# Mutations at a Binder's Interface with a Ribbon-Helix-Helix Domain Protein

The target is a ribbon-helix-helix domain-containing protein, and the binder is a small designed protein.

Target sequence: MCKLFIKADPALWESHTRSLRIDGMVTSVRLENFFWTTLDEIARRDSMNSVQLIAKLYNESIDAGHDLGNFTSFLRVCCGRYLALQLSGDIPARADIPIAALDADSILDAEKVNYH

Starting binder: SIPERTAPLLEELAEFLSNNGFSPKEAFLIILLIQIAIYSDRPLDDAIDIFNFLLPFLRGRRVSSEEARRARREAIRRLRAIKREFERARRAQQ

Here is the predicted structure of the unmutated complex.
């Protein structure tokens, strides 16, 4: 167990910045490489790139009424939820199954019940 | 080194989580996310938020709401100790 943590590649927590356009505004997003890798994986499953995914997540979150006061924190949570849902089996491990094909309302409703 | 000083505490937290309603894989994911938050020197609240967003993935193991709240409080206490050790180790390298 300790070797897994001691020998973890430091690149995982090195940060990189990518620029994106949301609603006509150019925004810079700075995240650790672990989260960029996760976002790239999610985006690839739905045949898009991470910039397109981030814009989609931003707009869908606003439509759902979420407070986006710290957008990078929101993105990290999305990555964590993706990985946790893969562990639970709610998101299939097979990368050829798009996220868009899943029953998002059922997954979100289960998440809300556990928080309250 | 920072990993050598903090990794035993991370391992203890993983073991605690495994004994308190999380599967070994869930515990490993939580600890990986915590490690990234700590080593990137983000505020402690970011690591605490990990528990708040991952708690719904308790897999219906036989724990009461009170047991879950106690487990969360203890996990946060251990997380504070890890953050303090990280800060001490970083300061010692200066």

Nobody has made or tested any binder described here; the structures and the binding effects alike are computed predictions.

## Round 1: L29→I with I36→W

What happens when two positions on the binder's helix 2 change together, L29→I and I36→W? The predicted effect is strongly negative, so the parent remains the starting design. In that parent, L29 lies against the target's L83, A84 and L87, while I36 sits among the target's W13, E32 and F34. With both mutations in place, the model no longer places either residue reliably, so there are no new contacts to read. One possible reason is that tryptophan is too bulky for the space isoleucine fills, but the pair can't be separated here.

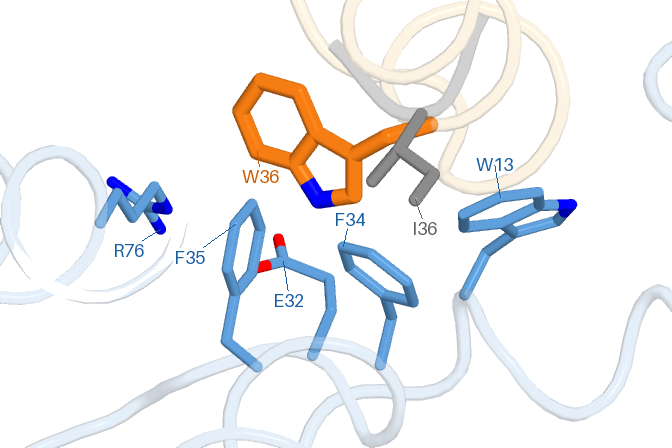
Close-up of I36→W, with the old side chain gray, the new one orange and the target's W13, E32, F34, F35 and R76 blue. Each close-up shows one of several predicted models, with close polar atoms joined by dashes; only those that persist from model to model count as bonds in the text.

## Round 2: E4→Q with R42→M

Can the binder give up two charges, through E4→Q in helix 1 and R42→M in a loop? Predicted affinity increases clearly, and both mutations are carried into the new parent. Residue 4 has no steady contact with the target before or after. R42 pairs with the target's E32 but also sits near the target's R76, where two positive charges repel. M42 gives up the pairing and still rests against R76, so relief from that repulsion may be part of the gain. The whole pose also shifts: the binder's D41 now forms a salt bridge with the target's R30, and D46 hydrogen-bonds to N70. The separate shares of the two mutations stay unknown.

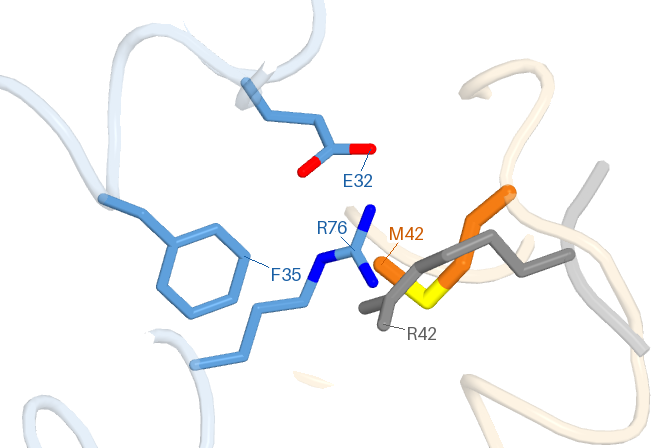
Close-up of R42→M near the target's E32, F35 and R76.

## Round 3: I50→D, P56→R and R59→S

How does helix 3 take three mutations at once, I50→D, P56→R and R59→S? This version is far less likely to bind, by the model, and the parent stays. Before the change, I50 touches the target's R76, P56 touches Y115, and the side chain of R59 hydrogen-bonds to the backbone of N114. Afterward none of the three has a dependable position. Serine is much shorter than arginine, so the loss of R59's reach could contribute, though nothing here isolates it.

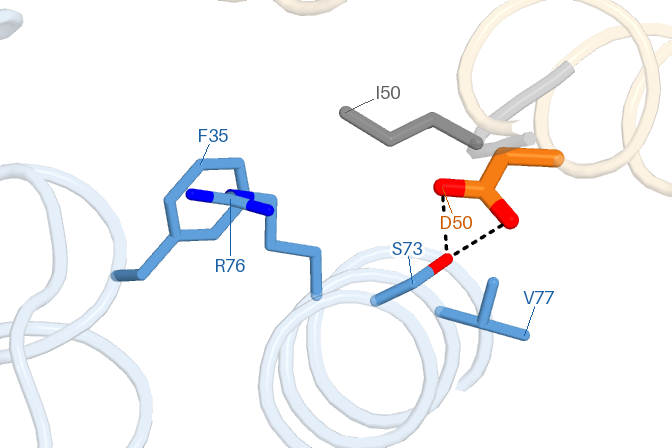
Close-up of I50→D, with the target's F35, S73, R76 and V77.

## Round 4: Y39→N

Does the binder need an aromatic ring at position 39, or will Y39→N do? Predicted affinity holds about level, so the parent is kept. Both the tyrosine and the asparagine touch the target's W13. Around them the contacts are reshuffled: the binder's D46 gains a hydrogen bond to the target's S73, while L29 loses L87 and Q35 loses F5. These gains and losses may roughly cancel, which would fit the flat result.

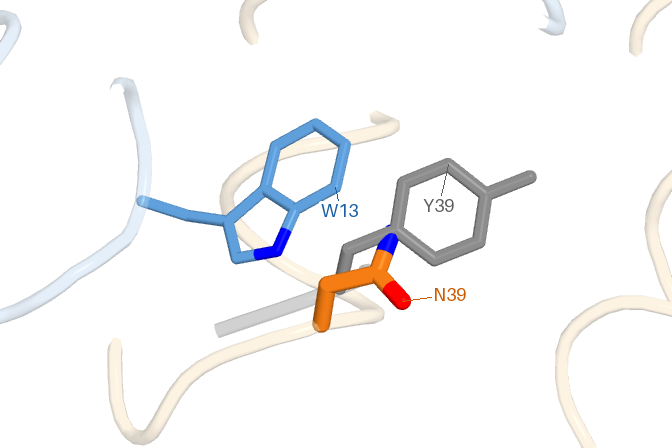
Close-up of Y39→N beside the target's W13.

## Round 5: I36→W, F57→Y and R61→I

What if I36→W comes back with different partners, F57→Y and R61→I? The trio is expected to reduce affinity severely, and the parent stands. In the parent, I36 meets the target's W13, E32 and F34, F57 meets A84 and E111, and R61 makes only slight contact with S88. The model offers no trustworthy placement for the replacements. Tryptophan at 36 has now appeared in two heavily penalized combinations. That again fits a site too tight for its large side chain, but it has not been tried alone.

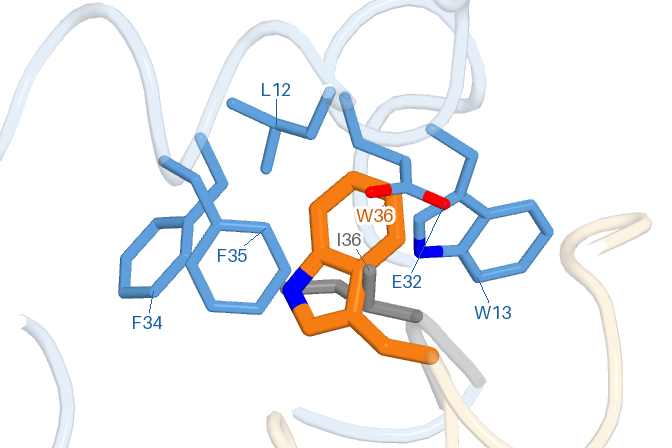
Close-up of I36→W, with the target's L12, W13, E32, F34 and F35.

## Round 6: E26→Q, S40→L and L54→M

Would a greasier loop help, with S40→L joined by E26→Q and L54→M? Predicted affinity falls by a large margin, and the parent is unchanged. S40 sits against the target's E32, L54 against G80, and E26 has only a faint contact with L87. The new side chains can't be placed with confidence. Leucine is a poor match for a charged glutamate, which makes S40→L a plausible contributor, but the other two mutations can't be cleared.

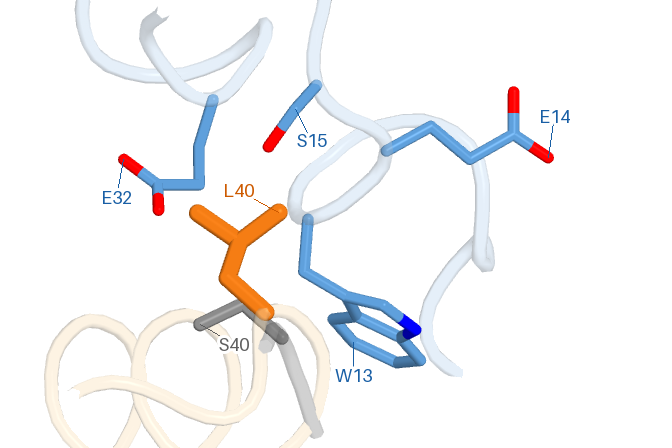
Close-up of S40→L, with the variant laid onto the parent's pose, near the target's W13, E14, S15 and E32.

## Round 7: I31→V

How much does one carbon matter when I31→V trims a side chain on helix 2? Very little: predicted affinity is essentially unchanged, and the parent keeps its isoleucine. I31 touches the target's F5, while the shorter V31 makes no steady contact. The modest size of the change probably explains why losing that contact costs so little.

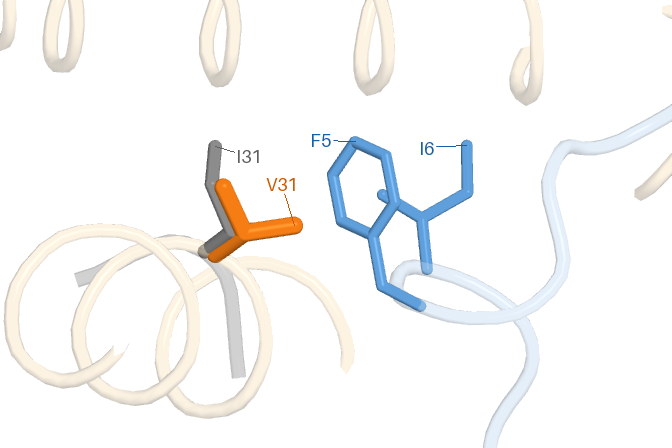
Close-up of I31→V near the target's F5 and I6.

## Round 8: F28→A

What does F28→A do, swapping a large aromatic residue for one of the smallest? It is expected to enhance affinity, and A28 joins the parent. F28 lies against the target's L4 and F5; A28 gives up L4 and keeps F5. Losing a contact would not normally look like an improvement, and the listed contacts don't explain this one. What the round does show, because the mutation stands alone, is that the model prefers the small residue here.

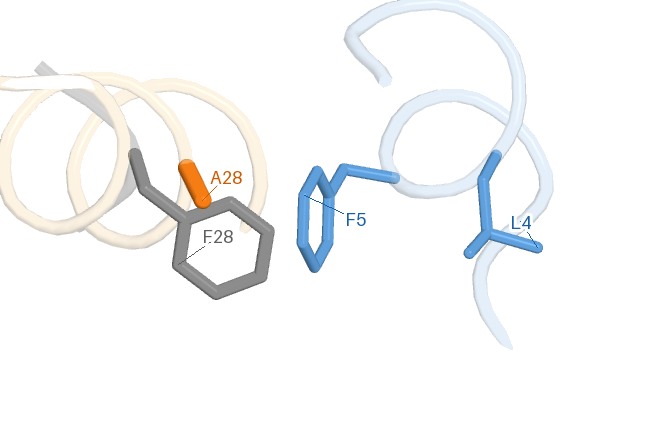
Close-up of F28→A near the target's L4 and F5.

## Round 9: L29→F, S40→V and L58→H

Can L29→F, S40→V and L58→H work as a set? The predicted effect is sharply negative, and the parent holds. There, L29 touches the target's L83 and L87, S40 touches E32, and L58 touches A84. None of the replacements gets a reliable position. Histidine is more polar than leucine and so less suited to the apolar A84, while valine at 40 puts another greasy side chain beside E32. Any of the three could be responsible.

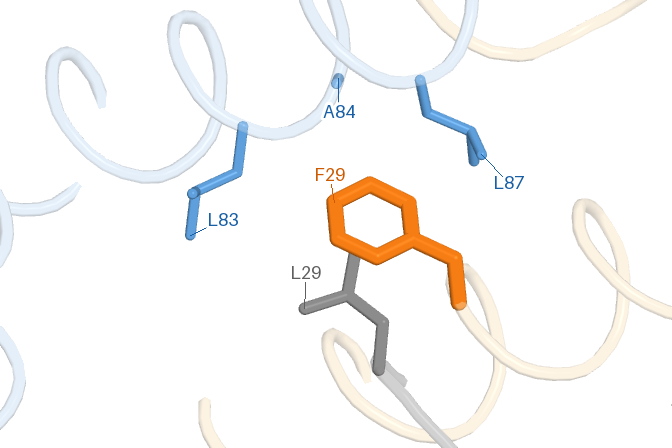
Close-up of L29→F, with the target's L83, A84 and L87.

## Round 10: I50→Y

Position 50 faces the target's R76; does I50→Y, alone this time, make better use of it? By the model, the variant is much less likely to bind, so I50 stays in the parent. Y50 in fact touches more of the target, reaching F35 and V77 as well as R76. Meanwhile the binder's D46 loses its salt bridge with R76. The loss of that charge pairing may outweigh the added contact, a reminder that more contact is not always better.

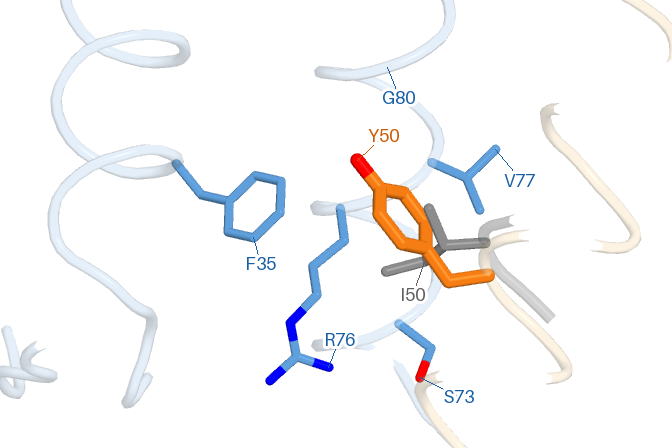
Close-up of I50→Y, with the target's F35, S73, R76, V77 and G80.

## Round 11: T6→L

Does T6→L, a more hydrophobic residue on helix 1, find anything to hold? Predicted affinity stays about where it was, and the parent is kept. Neither T6 nor L6 has a steady contact with the target, which probably accounts for the lack of effect.

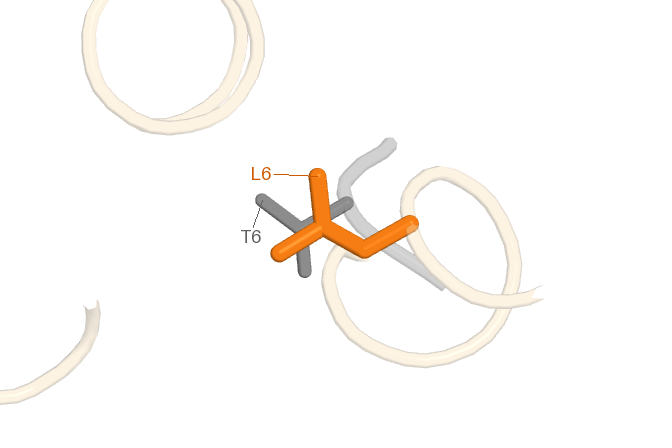
Close-up of T6→L, where no target residue is close enough to be drawn.

## Round 12: E11→I, D41→S and F53→L

What follows when three regions change together, with E11→I, D41→S and F53→L? Predicted affinity drops steeply, and the parent remains. I11 trades the target's I6 for C2, and L53 keeps V77 but loses E111. The clearest loss is at 41, where the aspartate's salt bridge with the target's R30 disappears and serine finds no steady contact. Serine has no charge to offer R30, so this may be a large part of the cost, though the three changes are not separated.

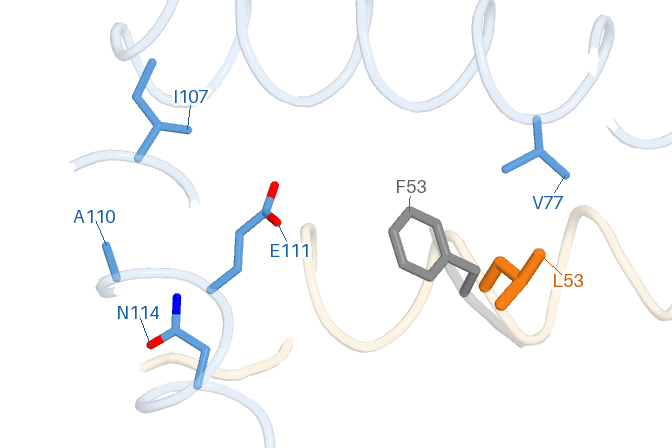
Close-up of F53→L, with the target's V77, I107, A110, E111 and N114.

## Round 13: K25→F with N52→Q

Position 25 lies beside the target's L87, so does K25→F, paired with N52→Q, suit it better? The pair is expected to reduce affinity strongly, and the parent keeps K25 and N52. F25 still touches L87, and residue 52 has no steady contact either way. Elsewhere, the binder's L29 loses L87 and L58 loses A84, while S40 gains a hydrogen bond to E32. The lost apolar contacts may weigh more than the gain.

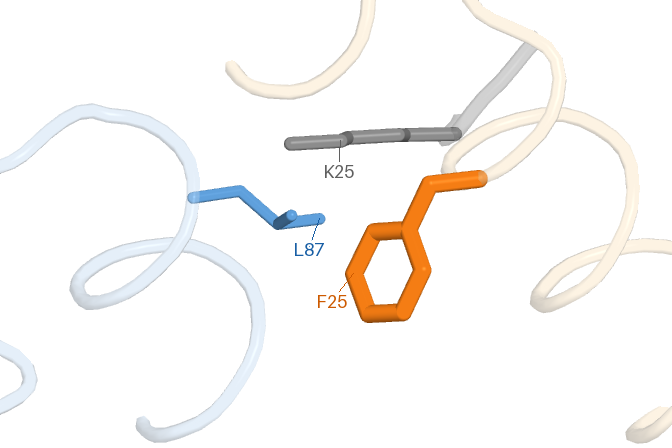
Close-up of K25→F beside the target's L87.

## Round 14: K25→W with Y39→L

And if the aromatic residue at 25 is larger, as in K25→W alongside Y39→L? The predicted effect is again strongly negative, and the parent stays put. Both new residues hold their old neighbors, W25 touching the target's L87 and L39 touching W13. Farther away, the binder's F53 loses V77 and L54 loses G80. Those losses may contribute, but the contacts at the mutated positions don't explain the size of the drop.

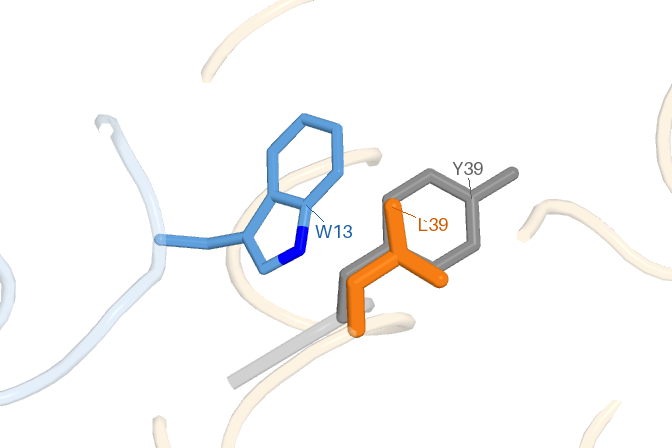
Close-up of Y39→L beside the target's W13.

## Round 15: L10→P

What does L10→P do within helix 1? It sharply lowers predicted affinity, and the parent keeps its leucine. L10 touches the target's I6; P10 has no position the model can vouch for. Proline fits poorly inside a helix, so the mutation probably disturbs the helix itself as well as the contact.

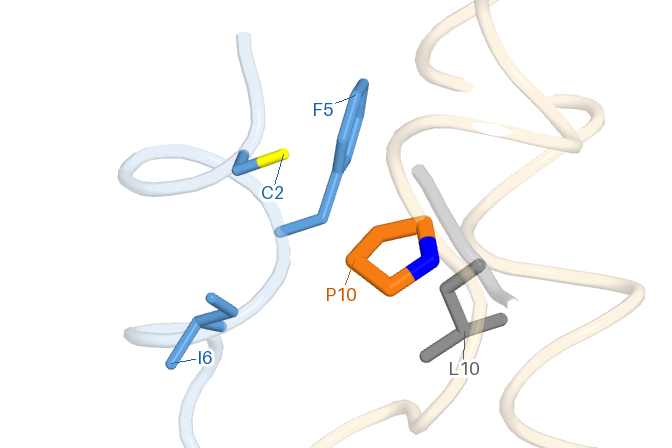
Close-up of L10→P, with the target's C2, F5 and I6.

## Round 16: L29→F, I48→E and G60→R

Does L29→F fare differently in new company, with I48→E and G60→R? Predicted affinity rises clearly, and all three mutations enter the parent. F29 touches the target's G80, L83, A84 and L87, a wider spread than L29 had. E48 has no steady contact, and R60 only grazes E111, V113 and N114. The larger apolar ring at 29 may help by covering more of this greasy patch. The pose shifts as well, and the three contributions can't be separated.

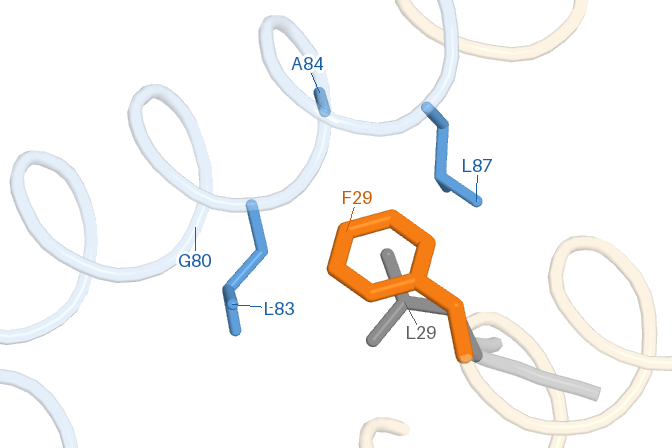
Close-up of L29→F, with the target's G80, L83, A84 and L87.

## The best design and what the target wants

The best design overall is the parent that leaves round 16. It carries E4→Q, F28→A, L29→F, R42→M, I48→E and G60→R, and its predicted affinity is far above the starting design's.

Final binder: SIPQRTAPLLEELAEFLSNNGFSPKEAAFIILLIQIAIYSDMPLDDAEDIFNFLLPFLRRRRVSSEEARRARREAIRRLRAIKREFERARRAQQ

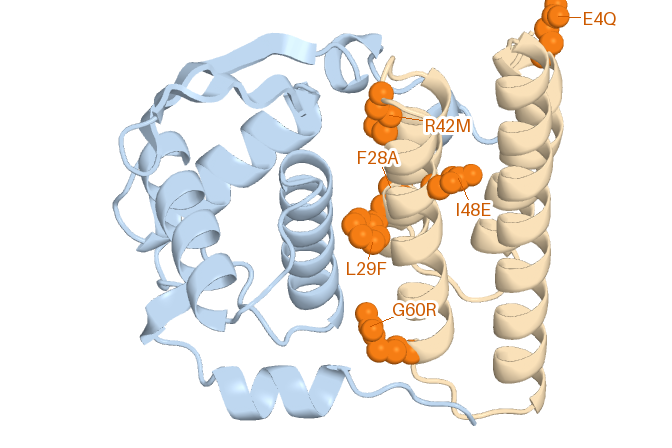
The whole final complex, target pale blue and binder pale orange, with the side chains that differ from the start as orange spheres.

Helix 2 carries much of the interface. The predictions favor a small residue at 28, near the target's F5, and tolerate either isoleucine or valine at 31. Q35 is worth keeping, since its side chain hydrogen-bonds to the backbone of the target's F5 and I6. Position 29 wants an apolar side chain facing L83, A84 and L87; phenylalanine appears in both a poor trio and the best design, so its partners matter. Isoleucine suits 36, among W13, E32, F34 and F35, and tryptophan there is best avoided, although it was only tried in combinations. Position 39 accepts tyrosine or asparagine against W13.

In the loop, the predictions favor a small polar residue at 40 beside E32, an acid at 41 to pair with R30, and an uncharged side chain at 42 near R76. The evidence for all three comes from combined mutations.

On helix 3, D46 pairs with R76 and D49 hydrogen-bonds to S73, so acids belong there. Keep isoleucine at 50, where tyrosine alone is heavily penalized, and apolar residues at 53 and 57. On helix 1, keep L10 near I6 and avoid proline. Aromatic residues at 25 look risky, having appeared in two poor pairs. Above all, judge a mutation by what it does to its neighbors as well as by the contacts it makes itself.